Interviewer: What surface does the binder cover?

Designer: A patch of strands and loops, rich in valine and acidic residues, on a lipoyl-binding domain-containing protein from Actinomycetes. The binder is a nanobody. All structures and binding outcomes here are computed, not measured.

Interviewer: Both chains are numbered sequentially, and mutations are always the binder's.

The target is: MKKTQTLEALAGGDAAQAVVTAWFKNEGDTVAAGEVLLEVEAEKSASEIESAHDGILSRIVAVVGDEVEIGDAIAEFEVSE

The starting nanobody, our first template, is: QVQLQESGGGLVQAGGSLRLSCAASGSISSISIMGWYRQAPGKQRELVAVIVNERTGYADSVKGRFTISRDNAKNTVYLQMDSLRPEDTAVYYCNARGFGRDSPDYWGQGTQVTVSS

Predicted complex (target, then binder):
């Protein structure tokens, strides 16, 4: 079953956008909910974004260098039904 | 109103090193994000490295070999390229922008890096 994770929140309160600076997992990796997937840098703060799902990280949507806003898709997963 | 000037490209043998520089001038106070992109013939332009505040990010293909850095006093961003490979051959472009989709992107004219085997 395919699940999409979107960017839900950023550290620093009123930040609305950030740049992806690192991914810590590769496409095809098995991940657990709560594992850190990526780091993003907003204007005044960094955030580590955790997986919302237990499953396989099937697609990295927001790659290093991309600007992302709250609500943007960042990753796709294959999860058990 | 931001101008970017790259320098430091050239011809180098595989395994060698180059250091690229990108000097920024003009209305630079709105620039928060700087980076290097490259484009090889017949390929799309791709990210090499990005620097935002003190955080750096790299394409997987260059991690451990390339280092992006900034000298704020000179308004200059550098790309130290070590352990160069023929597949690193490309035109390298400096990029600068601020946060937000309304922020304009600024690009340099590019500098050629050629790595011979």

Does p.Gly57Gln + p.Arg101Tyr make it less sticky?

Designer: Yes, far less, by prediction, and no reliable pose emerges. In CDR3, Arg101 forms a salt bridge with target Asp72 and rests against Glu69. Tyrosine lacks that positive charge, though enlarging CDR2's Gly57, which grazes the target, may also matter.

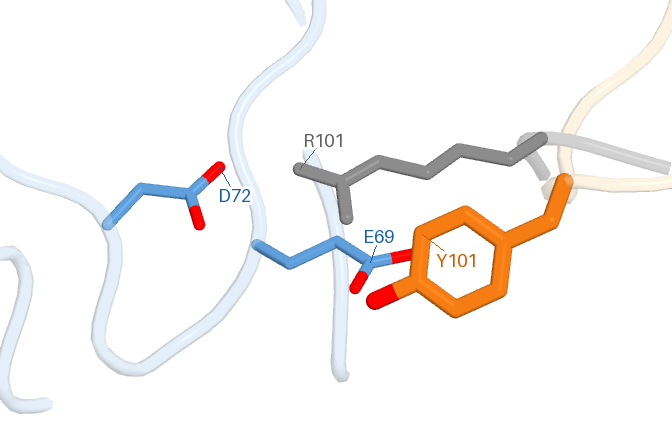
Here p.Arg101Tyr is overlaid on the template pose near Glu69 and Asp72, with the old side chain gray, the new orange and target residues blue. Throughout, dashed lines are the polar contacts of just the one model drawn; a bond that most other predictions lack is treated as absent in the text.

Interviewer: I need something at least as good as the template. Does p.Val52Tyr + p.Arg101Tyr qualify?

Designer: No, it is predicted to fall far short, with no dependable placement. CDR2's Val52 nestles against target Val19 and Glu41, where a ring may not fit, and Arg101's charge goes too.

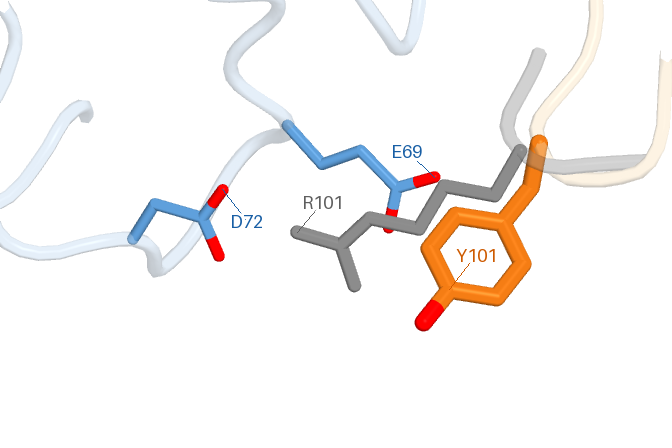
The template pose carries p.Arg101Tyr beside target Glu69 and Asp72.

Interviewer: How does p.Phe99Ile + p.Arg101Tyr compare?

Designer: It probably underperforms badly, and its position is uncertain. CDR3's Phe99 spreads across target Gln17, Ala18, Ala42 and Glu43. Isoleucine may cover less, but the arginine loss clouds that reading.

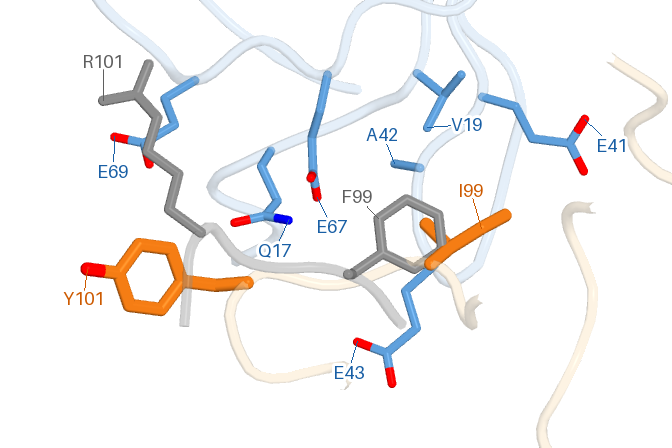
Mutations p.Phe99Ile + p.Arg101Tyr appear with target Gln17, Ala42, Glu43 and Glu69.

Interviewer: Would you expect p.Arg55Ser + p.Arg97Pro to loosen the hold?

Designer: Yes, greatly, and the model cannot settle on a pose. CDR2's Arg55 forms salt bridges with target Glu39 and Glu41, while CDR3's Arg97 hydrogen-bonds to the backbone of target Gly65. Both charges go, and proline may distort the loop.

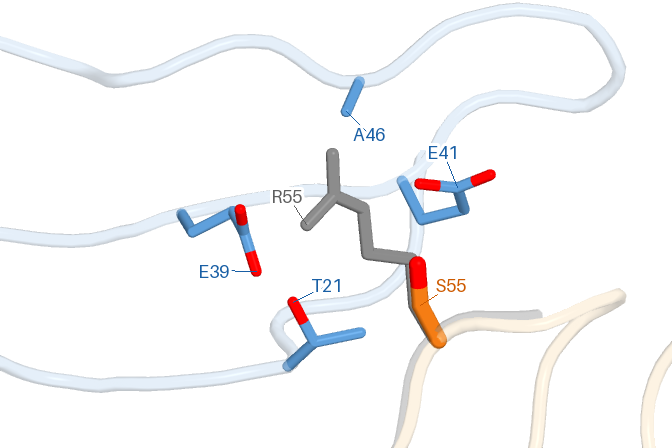
Overlaid on the template pose, p.Arg55Ser sits near target Glu39 and Glu41.

Interviewer: Would p.Phe99Leu + p.Gly100Leu make binding worse or better?

Designer: Much worse, the prediction says, without a trustworthy pose. Phe99's ring disappears, and Gly100, whose backbone hydrogen-bonds to target Glu67, gains a side chain that might obstruct that close approach.

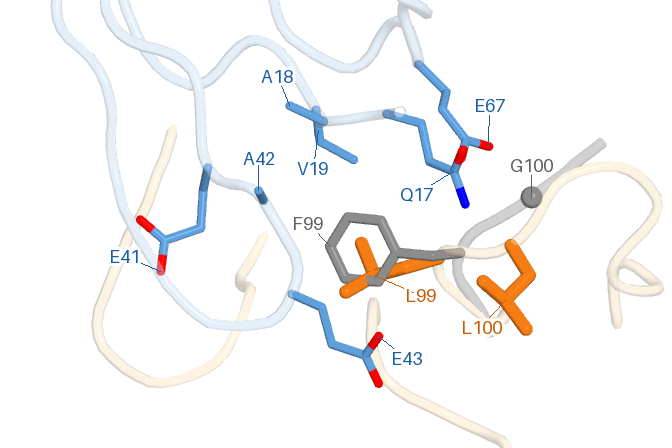
Mutations p.Phe99Leu + p.Gly100Leu are laid onto the template pose by target Gln17, Ala42 and Glu67.

Interviewer: Is p.Val50Leu + p.Arg55Lys an improvement?

Designer: No, it is a large predicted step backward, with no convincing complex. Lysine keeps Arg55's charge, so charge there isn't sufficient. CDR2's Val50 skims target Val19, Val20, Val64 and Gly65, and leucine may crowd them.

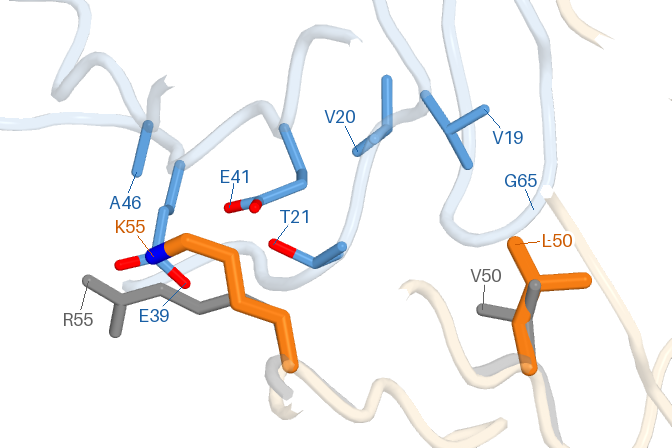
The template pose shows p.Val50Leu + p.Arg55Lys near target Val19, Glu39 and Glu41.

Interviewer: With p.Arg55Tyr + p.Gly57Pro, is the binder less sticky?

Designer: Yes, far less in the model, which cannot place it reliably. Tyrosine cannot reproduce Arg55's salt bridges, and proline at 57, near target Thr21 and Val64, restricts a flexible backbone. Either could be responsible.

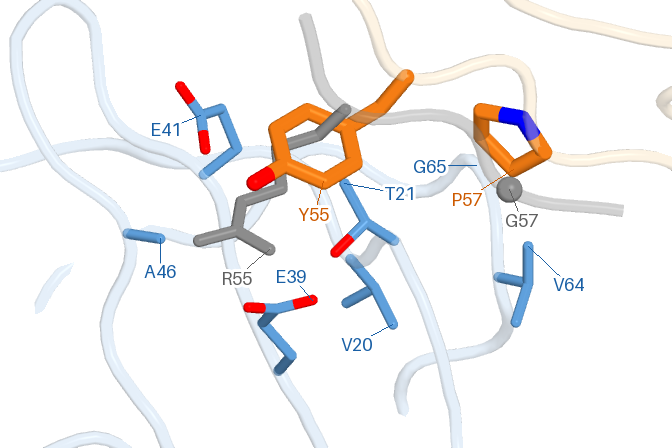
Mutations p.Arg55Tyr + p.Gly57Pro are drawn with target Thr21, Glu39, Glu41 and Val64.

Interviewer: Does p.Arg97Gln + p.Phe99Lys at least match the template?

Designer: No, it is expected to fall well below, with its pose unresolved. Glutamine may not reach target Gly65 as Arg97 does. Lysine suits an acidic neighborhood but offers nothing like Phe99's flat packing face.

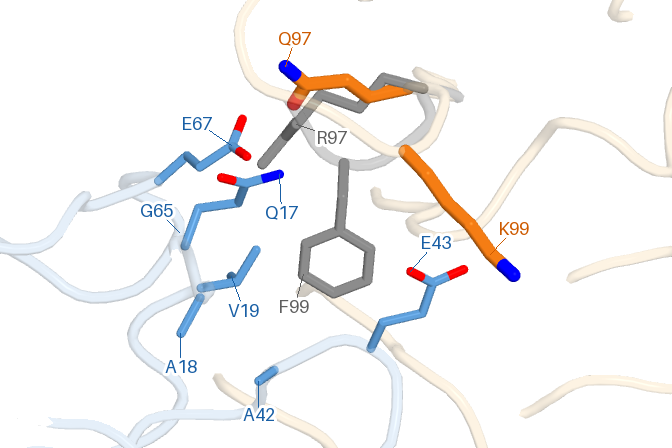
Laid onto the template pose, p.Arg97Gln + p.Phe99Lys lie near target Gln17, Glu43 and Gly65.

Interviewer: How do you rate p.Phe99Gly + p.Gly100Thr?

Designer: Probably far beneath the template, with no credible docking. Glycine removes Phe99's side-chain packing altogether, and branched threonine may disturb the backbone bond from position 100 to target Glu67.

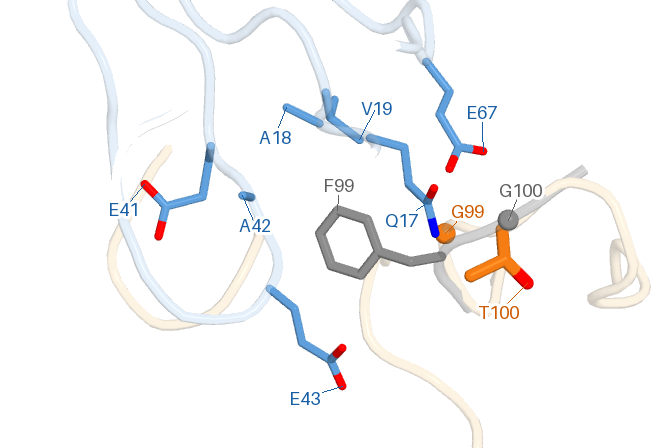
Mutations p.Phe99Gly + p.Gly100Thr are superimposed on the template pose beside target Ala18, Ala42 and Glu67.

Interviewer: Would p.Arg55Thr + p.Thr56Glu loosen the grip?

Designer: No, it is predicted to tighten it, and this mutant becomes the template. Thr55 gives up the salt bridges but lies against target Thr21 and Glu41, hydrogen-bonding to the latter. Position 56 only brushes Thr21, before and after. A compact, polar fit at 55 plausibly helps, though neither mutation appears alone.

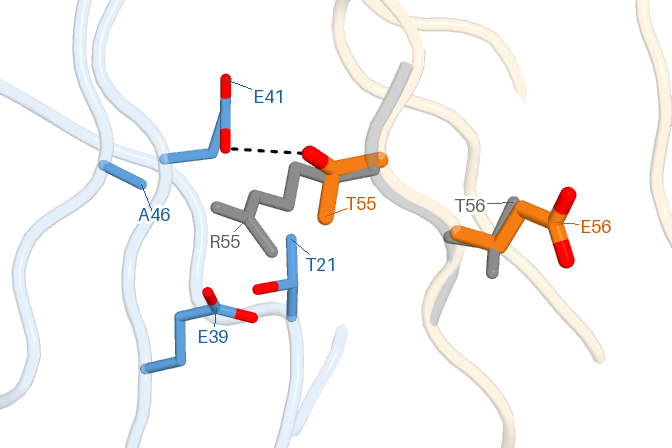
Mutations p.Arg55Thr + p.Thr56Glu are shown with target Thr21, Glu39 and Glu41.

Interviewer: Is p.Asn53His + p.Arg101Tyr worse or better?

Designer: Much worse, as modelled. In CDR2, His53 keeps Asn53's hydrogen bonds to target Glu41 and the Glu43 backbone and adds packing on Glu43, but loses the Ala42 backbone bond. Tyr101 merely grazes target Gln17, abandoning Asp72, Glu69 and the Glu67 backbone bond that Arg101 makes in this template. Gly100's bond and Thr55's packing against Glu41 also go, although Arg97 now leans on Glu67. I suspect CDR3 loses its anchor.

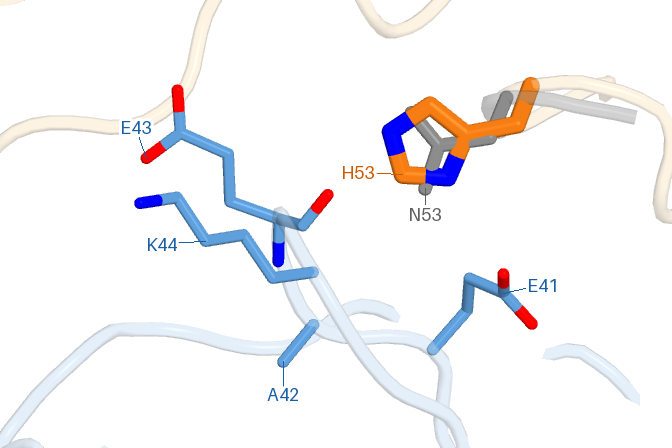
Mutation p.Asn53His appears among target Glu41, Ala42, Glu43 and Lys44.

Interviewer: Does p.Arg97Leu + p.Gly100Asp improve things?

Designer: No, the predicted setback is large. Leu97 loses the bond to target Gly65 and hardly reaches Glu67. Asp100 only skims target Gln17, and neither it nor Arg101 bonds to Glu67 now, though Phe99's backbone gains a bond to Gln17. Adding negative charge near this acidic surface probably hurts.

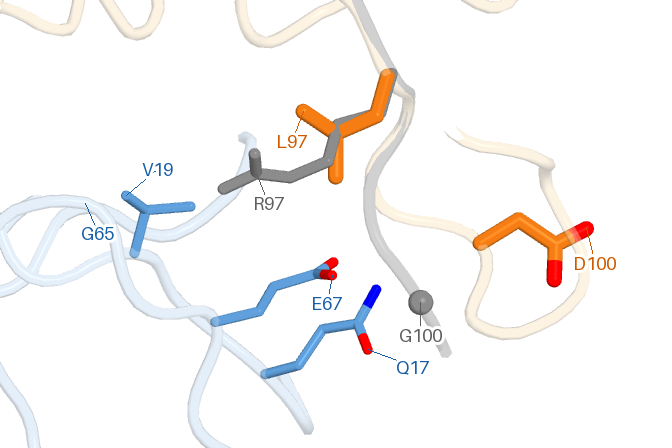
Mutations p.Arg97Leu + p.Gly100Asp are drawn near target Gln17, Gly65 and Glu67.

Interviewer: Does p.Val52His + p.Tyr58Leu reduce stickiness?

Designer: Yes, sharply by prediction, leaving the pose in doubt. CDR2's Tyr58 has only glancing contact with target Thr21 and Val64. The likelier problem is a polar ring replacing Val52 against target Val19 and Glu41.

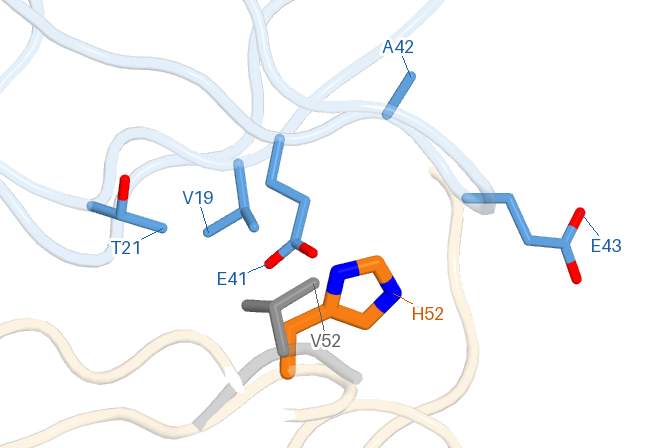
Mutation p.Val52His is shown beside target Val19 and Glu41.

Interviewer: Does p.Ile33Tyr + p.Tyr58Leu meet the template's standard?

Designer: Yes, it is predicted to surpass it and becomes the template, keeping Thr55 and Glu56. In CDR1, Tyr33 retains Ile33's packing against target Val19 and adds a hydrogen bond to Glu67. Binder Val50 and Phe99 also close onto Val19, while Arg97 and Arg101 lose their bonds to the target backbone. Leu58 stays peripheral, so tyrosine seems the likelier contributor. Leu58 being tolerated here also points to His52 as the previous mutant's problem.

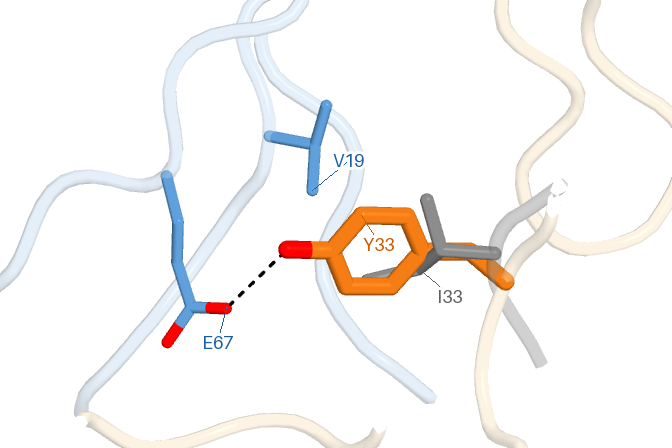
Mutation p.Ile33Tyr is pictured with target Val19 and Glu67.

Interviewer: How does p.Asn53Ile + p.Thr55Ile measure up?

Designer: It probably does far worse, with no clear binding pose. Asn53 and Thr55 both hydrogen-bond to target Glu41, and Asn53 also reaches the Ala42 and Glu43 backbone. Isoleucine's side chain can do none of that.

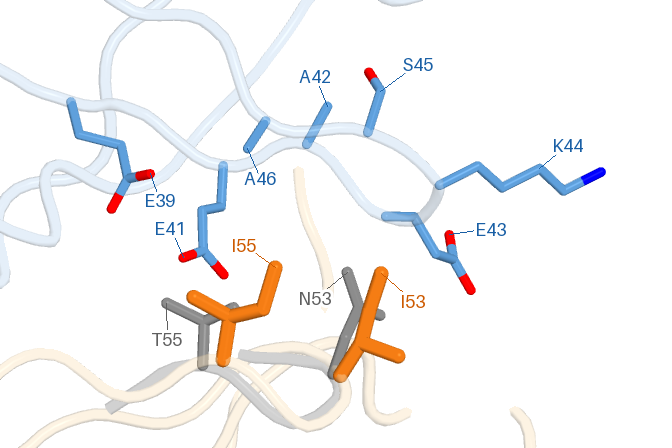
Mutations p.Asn53Ile + p.Thr55Ile appear near target Glu41, Ala42 and Glu43.

Interviewer: Would you expect p.Leu58Ile + p.Arg101Tyr to weaken the hold?

Designer: Yes, severely, and the modelled placement is unreliable. Position 58 is a modest change at the edge, whereas Arg101 now forms salt bridges with both Glu69 and Asp72 on the target. Losing those is the more plausible cause.

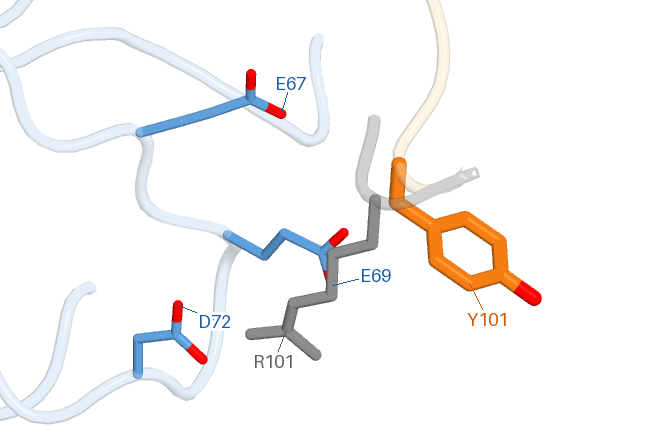
Set on the template pose, p.Arg101Tyr lies near target Glu67, Glu69 and Asp72.

Interviewer: Which design is best overall?

Designer: The one carrying p.Ile33Tyr + p.Arg55Thr + p.Thr56Glu + p.Tyr58Leu. Its predicted binding is far better than the start's, with moderate confidence in the interface.

Its sequence is: QVQLQESGGGLVQAGGSLRLSCAASGSISSISYMGWYRQAPGKQRELVAVIVNETEGLADSVKGRFTISRDNAKNTVYLQMDSLRPEDTAVYYCNARGFGRDSPDYWGQGTQVTVSS

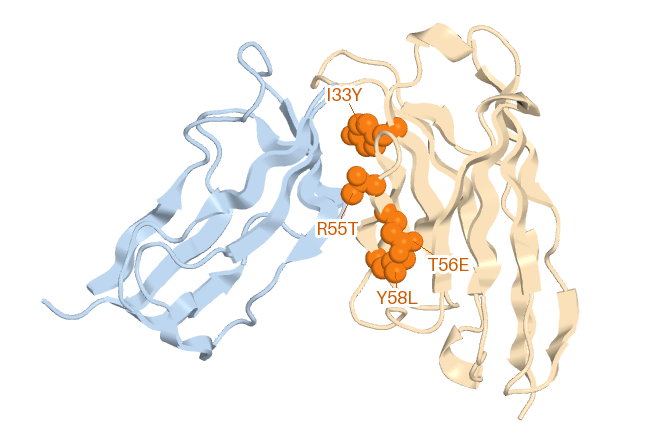
The final complex shows the target pale blue, the binder pale orange and side chains differing from the start as orange spheres.

Interviewer: So what does this target want?

Designer: The predictions favor hydrophobic cover over target Val19, supplied by binder Tyr33, Val50, Val52 and Phe99, with framework Leu47 against target Val64 and Gly65. Around that, they favor hydrogen-bond donors for the target's glutamates: Asn53 and Thr55 for Glu41, and Tyr33 and the Gly100 backbone for Glu67. They also favor positive charge at binder 101, facing target Glu69 and Asp72, whereas position 55 can do without it.

They argue against rings at binder 52, purely hydrophobic side chains at 53 and 55, and replacing Phe99, Gly100 or Arg101. Mutants replacing Arg97 also fare badly, though its bond to the target is absent from the final model. Because every mutation comes paired, each of these preferences remains an inference.